# A minibinder for a bacterial methylase involved in ubiquinone/menaquinone biosynthesis

Target sequence: MTDGNPDSTATAHSAHPQDEVAPEYDDTAIRFLEALWGEGFLSPGGPDEVRRVVADLDFSGKRVLDLGCGSGGITLFLAREYELAEIVGFDVEQPVVDLATERAAQQGLADRARFVRGAPGPLPFPAESFDIVFSKDALVHVADKEALFADIHRVLRPAGLFAASDWLTSHDGEPSEAMRVYLEAEGLSFGMASASRYEGAMKQAGFVNVRTVNRNAWYRGVAQLELERLKGPLYQPVAEAVGSDYVDKNITTWSAMQVVLDSGEHCPTHVFGMKP

Starting binder sequence: MTKSEKEIAKVAKDRLGIDNLTLEEIAEYKNEDASEQIFKVKNNDTGKEYDLTKVVDIEGDSMFNIFKLR

This is the structural model for those sequences.
């Protein structure tokens, strides 16, 4: 079996998981992405974009799920920044869960922030376990949005809130040639969908106050700066850490991504809803 | 200090716990939609150095990144 598995290369824009037993990719991918986006961050925007996603949420005394937590930077940031009762980071990738757990201990947050590894598919939590479900740049990997949002709705308490950022597409039709080139460079088996598809799936699951905010204009400019850093001042130190072939592959990926960001077909998007 | 330098110092304090620092802007990059300033920040208590960046996006909002490759 060839390892054409997208999980072995780490995605350019965030995501993790799907590869239940891909030991080597995880260290290299984590080092690369954290070099680009900062320790603990496997997606763009850092704490500042997280604050933007959660700006209208009240975390005080709340139980929170960080769905697709990666190496834990966002989970731990939320635990430090807000007076939440508990935050649980969930991911399918054992290496990032292990790293996040270690970082929680190092930061003295292990009593409020814990990390759970689980298989793809139904969440291993009882109904009505959380007041807030947060996710950033991880839900793109789930093709069945309807099942996904039904499960998120299930684990939320009544009056619970969902707030996320994710990688969406501008339409649900046939991808452009540029989008196909980008998806091939990512090596992703994709569940990318439009804002209309996300909103429909959320409404079908029973969410109310459903809305999306397109962030393409933000990331379109930022991604170009990321590409310039990879080609310029980050090239040599990152190549020394992970190998020049790995960096060159990601430069190709970011170059292809820039085309679809510039066209507007690739749409990082904030997504919100409430369980009545 | 400049406004951006004050912001970078605050990020270093808030996210890295660095109270005693020196900083220096080492690069700037700009495109039509965003700009980036890169600062070297030294923790004077430990001698450890970081690259911190300030990115101003198309909406005029600031983002800050921390790099630990040094």
């Amino acid at each position: 079996m060839t390892d054409g598995n997208p999980d072995s290369t780490a995605t350019a824009h965030s995501a993790h998981p799907q590869d239940e037993v891909a030991p080597e990719y995880d260290d290299t991918a984590i080092r690369f992405l954290e070099a680009l986006w900062g320790e603990g961050f496997l997606s763009p925007g850092g704490p500042d974009e997280v604050r933007r996603v959660v700006a209208d949420l009240d975390f005080s005394g709340k139980r929170v799920l960080d769905l697709g937590c990666g190496s834990g930077g966002i989970t731990l940031f939320l635990a430090r920044e807000y007076e939440l009762a508990e935050i649980v980071g969930f991911d399918v990738e054992q290496p990032v869960v292990d790293l996040a757990t270690e970082r929680a201990a190092q930061q003295g947050l292990a009593d409020r922030a814990r990390f759970v590894r689980g298989a793809p598919g139904p969440l291993p939590f009882p109904a009505e376990s959380f007041d807030i479900v947060f996710s950033k740049d991880a839900l793109v990997h789930v093709a069945d949005k309807e099942a996904l949002f039904a499960d998120i709705h299930r684990v939320l308490r009544p009056a619970g809130l969902f707030a996320a950022s994710d990688w969406l597409t501008s339409h649900d039709g046939e991808p452009s040639e540029a989008m196909r080139v980008y998806l091939e460079a990512e090596g992703l088996s994709f569940g990318m969908a439009s804002a209309s598809r996300y909103e429909g799936a959320m409404k079908q699951a029973g969410f109310v106050n459903v809305r999306t905010v397109n962030r393409n204009a933000w990331y379109r400019g930022v991604a170009q700066l990321e590409l310039e850093r990879l080609k310029g001042p980050l090239y040599q130190p990152v190549a020394e850490a992970v190998g020049s072939d790995y960096v060159d592959k990601n430069i190709t990926t970011w170059s292809a991504m820039q085309v679809v960001l510039d066209s507007g077909e690739h749409c990082p998007t904030h997504v919100f809803g409430m369980k009545p | 200090m400049t406004k951006s330098e004050k912001e970078i110092a605050k990020v270093a304090k808030d996210r890295l716990g660095i109270d005693n620092l020196t900083l220096e802007e080492i690069a700037e990059y700009k495109n039509e939609d965003a700009s980036e300033q890169i600062f070297k920040v030294k923790n004077n208590d430990t001698g450890k150095e970081y690259d911190l960046t300030k990115v101003v996006d198309i909406e005029g909002d600031s983002m800050f990144n921390i790099f630990k490759l040094r």

All structures here are computed, and whether a change helps or hurts binding is a prediction that no measurement has confirmed.

## Contacts with target D48 and A217

The first mutant carries R15V, in helix 1 of the binder. R15 rests against target P47 and forms a salt bridge with target D48, though it also lies near the like charge of target R51. Compared with the parent, meaning the best design so far, the mutant is less likely to bind, by the model. It has no reliable docked position. Valine is short and uncharged, which suggests that the salt bridge is worth more than any relief from repulsion. R15 stays.

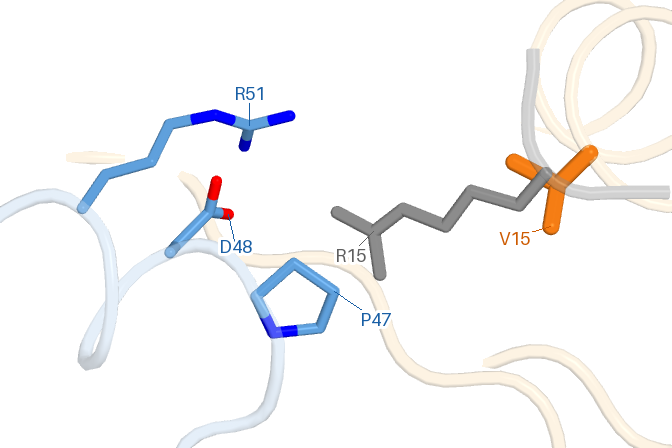
R15V beside target P47, D48 and R51, with the old side chain in gray, the new one in orange and target residues in blue. Dashes in these pictures mark polar contacts in a single prediction; some don't hold up in repeat predictions, and the text doesn't count them.

I58Q changes a binder loop residue that lies against target A217. The predicted effect is negative, and the model cannot place the mutant with confidence. Alanine offers a small nonpolar surface, which probably suits isoleucine better than it suits a flexible amide that prefers water. The parent keeps I58.

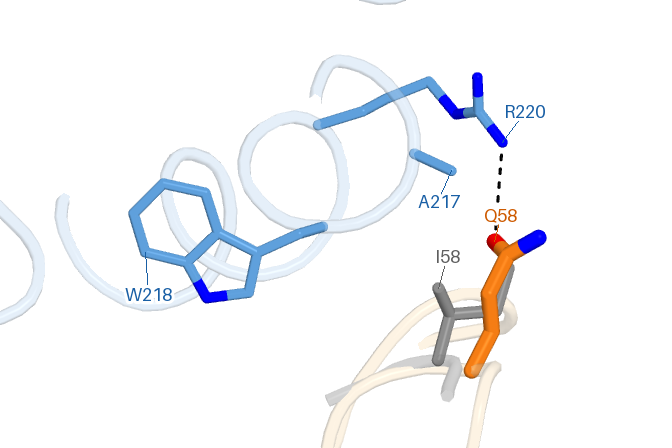
I58Q with target A217, W218 and R220.

In strand 4, binder F64 makes a backbone hydrogen bond to target D48. The swap F64M is expected to reduce affinity and is dropped. No dependable pose emerges. Methionine has the same backbone groups, so the contacts do not explain the result, although the ring may help hold the binder's strand in shape.

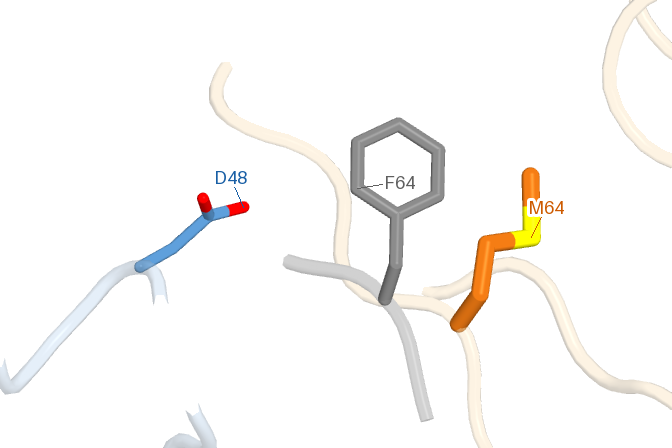
F64M next to target D48.

## The sheet facing target L225, R229 and R52

Binder E36, in strand 2, leans on target R229 and forms a salt bridge with it. The mutant E36Q is more likely to bind, by the model, and becomes the parent. Q36 still lies against R229, and now also packs against target L225 and hydrogen-bonds to its backbone. Elsewhere, binder I26, Y29 and I38 gain contact with target P233, E228 and R229, respectively, while binder K68 loses its salt bridge to target E39. Glutamine is about the size of glutamate, but its amide can donate a hydrogen bond to a backbone carbonyl. That ability may let the sheet sit more closely against the target helix.

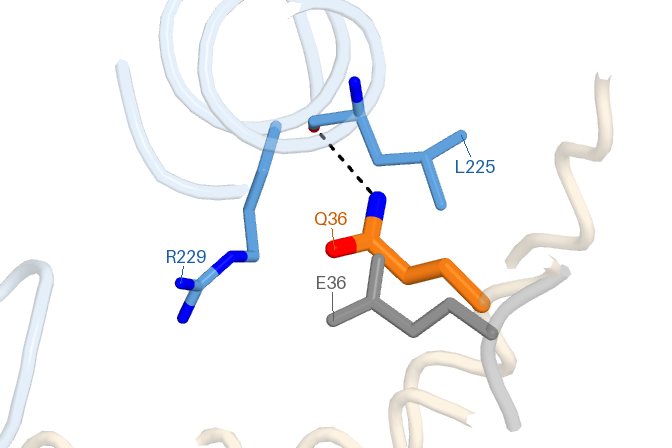
E36Q with target L225 and R229.

A34E puts an acid into the same strand, where the binder's alanine only grazes target G221, V222 and L225. The predicted effect is strongly negative, and the mutant has no convincing pose. The sheet passes close to the target helix here, so glutamate probably lacks both room and a partner for its charge. A34 is retained.

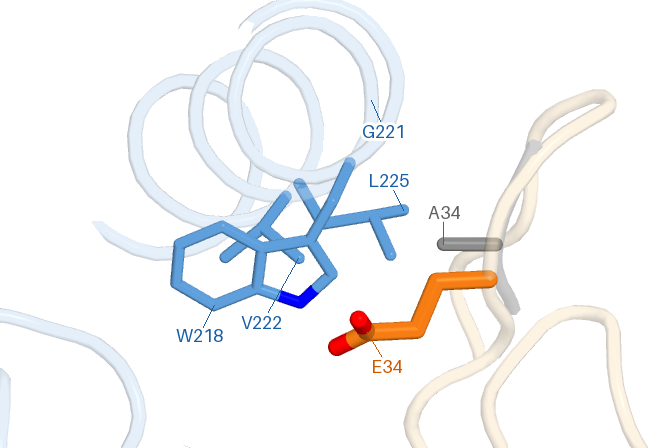
A34E among target W218, G221, V222 and L225.

The swap D61I, in strand 4, replaces an aspartate that forms a salt bridge with target R52. It is expected to enhance affinity and is carried forward. I61 packs against target D48 and R52, and binder Q36 gains a hydrogen bond to target R229. Charged side chains have nonpolar stems, and covering them may be worth more than an exposed ion pair. Isoleucine also favors strands more than aspartate does, which could steady this part of the binder.

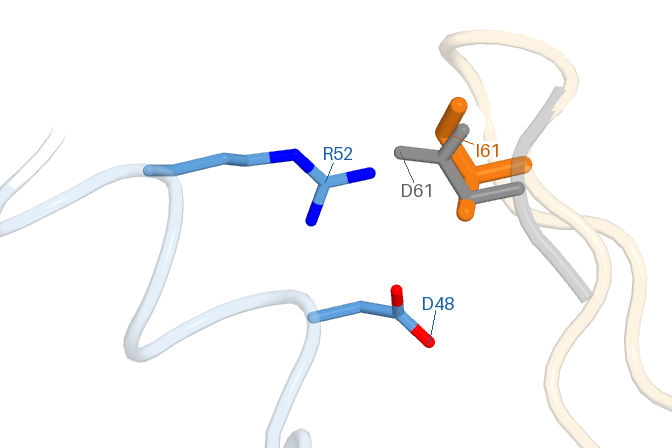
D61I with target D48 and R52.

## The binder's 58–59 loop and flanking strands

One mutant combines I58W and E59D. In the parent, I58 lies against target A217 and W218, while E59 rests on target R52 and forms salt bridges with both R52 and R215. By the model, this mutant is much less likely to bind, and no trustworthy pose is found. Tryptophan may be too bulky for the site, and aspartate may be too short to reach the arginines. The two effects cannot be separated, and neither swap is kept.

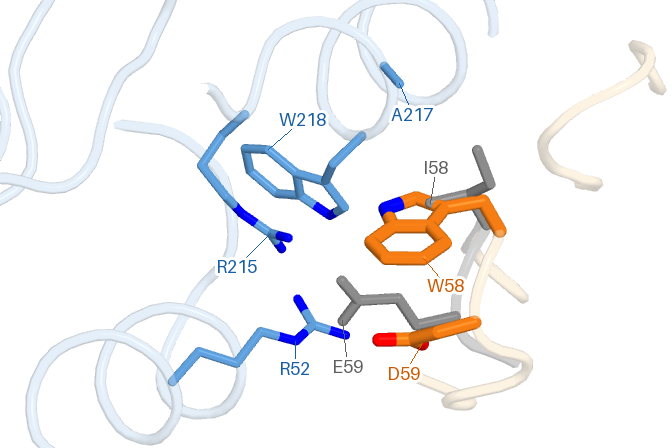
I58W and E59D overlaid on the parent's pose, with target R52, R215, A217 and W218.

V55L lengthens a strand 3 side chain that only brushes target L225. The predicted effect is negative, so V55 stays. L55 does pack against target V222 and L225, so the new contacts alone do not account for the outcome. The larger residue might crowd its neighbors, or the strand might prefer valine's branching close to the backbone.

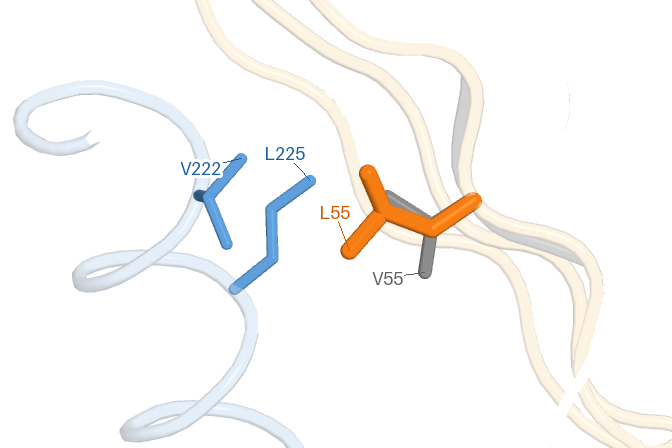
L55 and the V55 it replaces in V55L, beside target V222 and L225.

Binder M63, in strand 4, sits against target G45 and D48. Replacing it to give M63K is expected to reduce affinity sharply, and the model no longer settles on a pose. Although lysine could in principle pair with D48, lying against the glycine loop probably shields its charge from water. Methionine offers a similar length without that cost, and it remains.

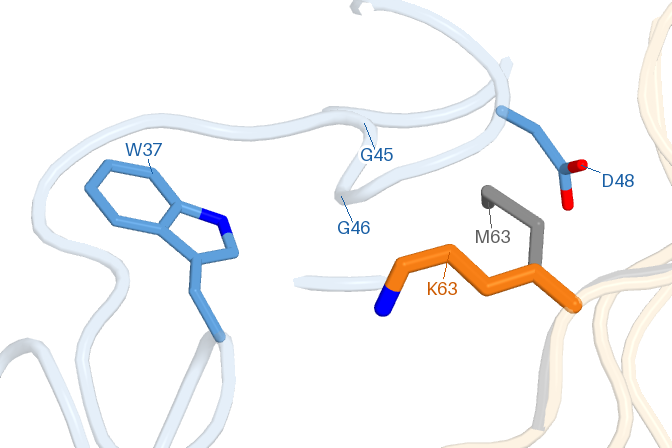
M63K with target W37, G45, G46 and D48.

## Around target R229, W37 and P233

Q36R returns to strand 2, where the parent's glutamine packs against target L225 and R229 and hydrogen-bonds to the L225 backbone and to R229. The predicted effect is strongly negative, with no credible docked position. Arginine is longer and would bring a positive charge next to R229, so crowding and repulsion are both plausible causes. Q36 stays.

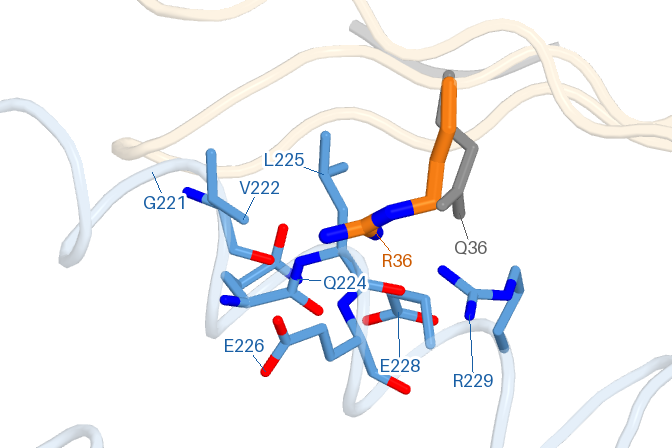
Q36R overlaid on the parent's pose, with nearby target residues including L225, E228 and R229.

Another mutant pairs Q36H with I38T. Besides the same glutamine, it changes a strand 2 isoleucine that lies against target R229 and P233. The pair is expected to reduce affinity greatly and is discarded. The model cannot dock it with confidence. A rigid histidine ring may miss the hydrogen bonds that glutamine reaches, and threonine offers less nonpolar surface than isoleucine. Either swap, or both, could be responsible.

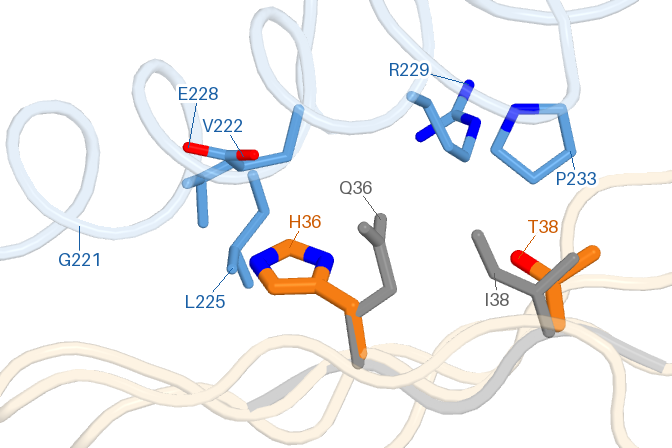
Q36H and I38T overlaid on the parent's pose, near target L225, E228, R229 and P233.

S62A and N65T come together in strand 4. Binder S62 makes only glancing contact with target D48, and N65 does the same with target W37 and R229. This mutant is more likely to bind, by the model, and both swaps enter the parent. A62 still only skims D48, whereas T65 packs against W37. Threonine's methyl group and its preference for strands offer a plausible explanation, but neither swap is tested alone, so the credit belongs to the pair.

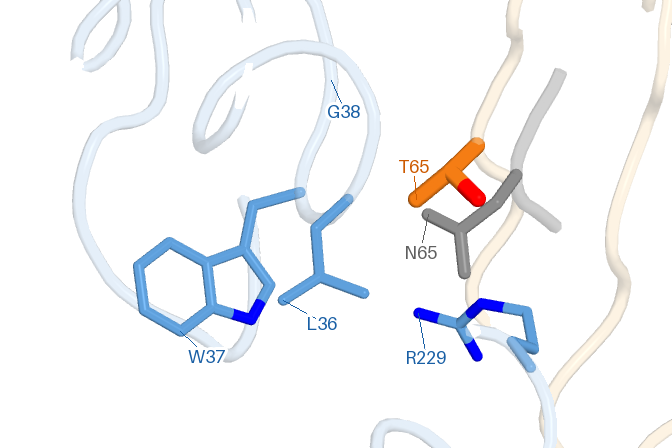
N65T with target L36, W37, G38 and R229.

In strand 3, binder D51 lies at the fringe of target P233, L234 and P237, scarcely in contact. For D51L the predicted effect is positive, and the mutant becomes the parent. L51 packs against P233. This patch of prolines and leucine has little to offer a carboxylate, so a hydrophobic side chain is probably the better match.

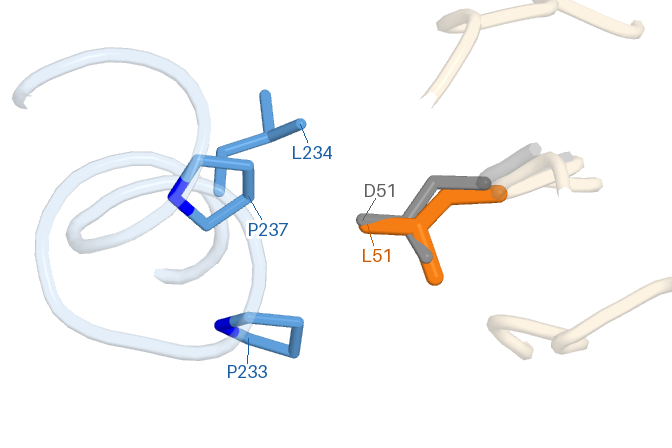
D51L facing target P233, L234 and P237.

## Target W218, L225 and the proline patch

D57M changes a strand 3 aspartate that forms a salt bridge with target R52 and both hydrogen-bonds to and rests against target W218. The mutant is much less likely to bind, by the model, so D57 stays. M57 packs against target W218 and V222, and binder D33 picks up contact with target G221, but the polar bonds at position 57 are gone. Binder I58 also loses contact with target A217 and W218, and binder E59 loses its salt bridge to R52. D57 therefore appears to anchor the adjoining loop, a role that extra hydrophobic contact does not replace.

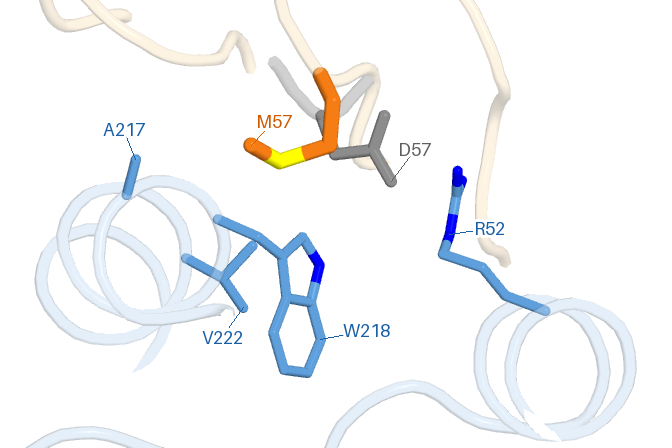
D57M with target R52, A217, W218 and V222.

K30R and L51M are tried together. Binder K30, in strand 1, only grazes target L225, while L51 lies against target P233. The predicted effect is about neutral, and the parent is unchanged. R30 remains marginal to the interface, and M51 reaches target L234 as well as P233. Both swaps preserve the character of the side chain, and the result is consistent with position 51 accepting either hydrophobic residue.

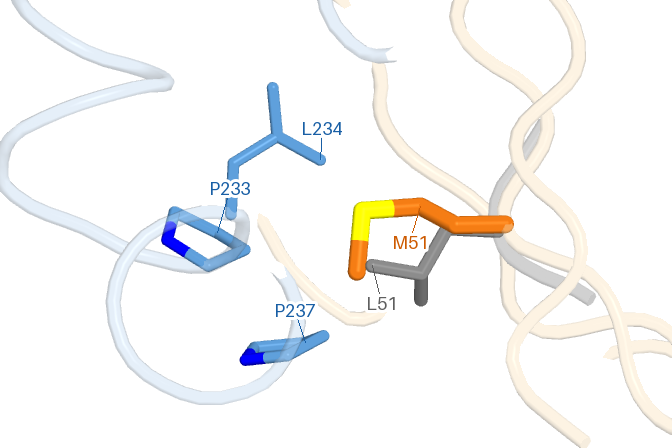
L51M facing target P233, L234 and P237.

K30E reverses the charge of that same binder lysine at the edge of target L225. It is expected to leave affinity about the same and is not adopted. E30 has no consistent contact with the target. Position 30 probably faces mostly solvent, where its charge matters little.

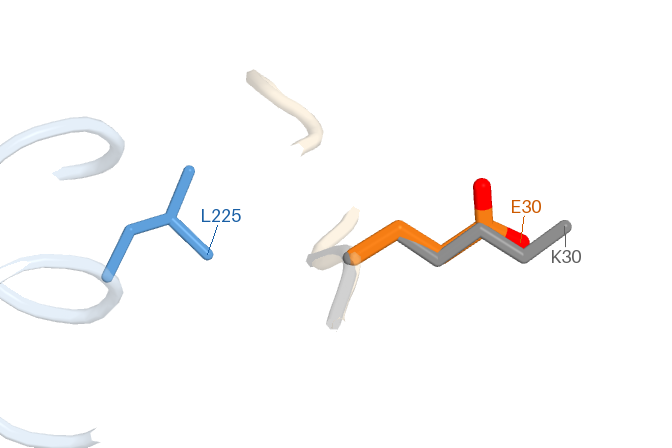
K30E near target L225.

Near the binder's C-terminus, the loop residue L69 rests on target P237. By the model, L69M is about as likely to bind as the parent, which keeps its leucine. M69 makes the same contact, suggesting that either nonpolar side chain can cover the proline.

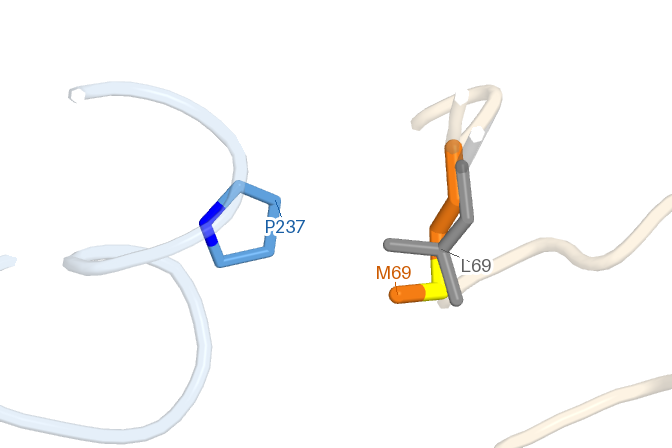
L69M beside target P237.

## The whole interface

The best design carries E36Q, D51L, D61I, S62A and N65T. By the model, it is far more likely to bind than the starting binder, and its interface is predicted with confidence.

Final binder sequence: MTKSEKEIAKVAKDRLGIDNLTLEEIAEYKNEDASQQIFKVKNNDTGKEYLLTKVVDIEGIAMFTIFKLR

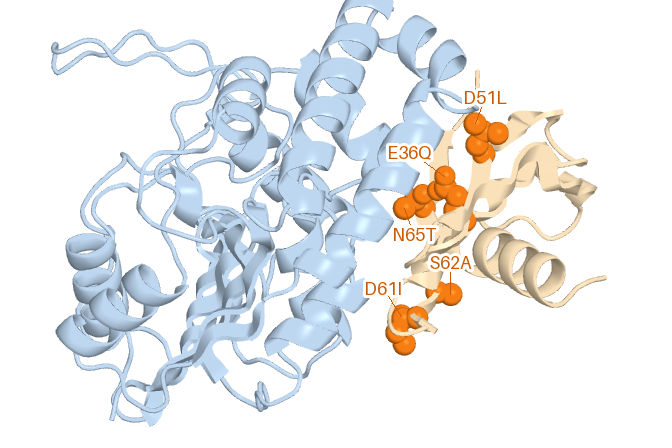
The final complex, with the target in pale blue, the binder in pale orange and the side chains that differ from the start as orange spheres.

Along the target helix that runs from A217 to R229, the predictions favor a close fit with well-placed polar groups. Glutamine is the preferred residue among those tried at binder position 36, where it bonds to the target's L225 backbone and to R229. Binder N31 bonds to the backbone of target G221, and binder D33 pairs with target R220, though neither is varied. Alanine at binder position 34 and valine at 55 fare better than the larger residues tried.

Around target R52, R215 and W218, the predictions favor keeping the binder's acidic D57 and E59, with nonpolar I58 between them. Toward target G45, D48 and W37, they favor uncharged side chains on strand 4, namely I61, M63, F64 and the A62/T65 pair, and they favor keeping R15 in helix 1. The target patch from P233 to V238 suits nonpolar and aromatic cover, supplied by binder I26, A27, Y29, I38, L51, F67 and L69. Methionine appears acceptable at binder positions 51 and 69, and position 30 tolerates either charge.

The predictions argue against putting a charge at binder position 34 or 63, placing arginine at 36 beside target R229, or giving up the polar bonds of D57 for more packing. Salt bridges need to be judged individually, since the model prefers uncharged replacements for binder E36 and D61 but prefers the original R15 and D57.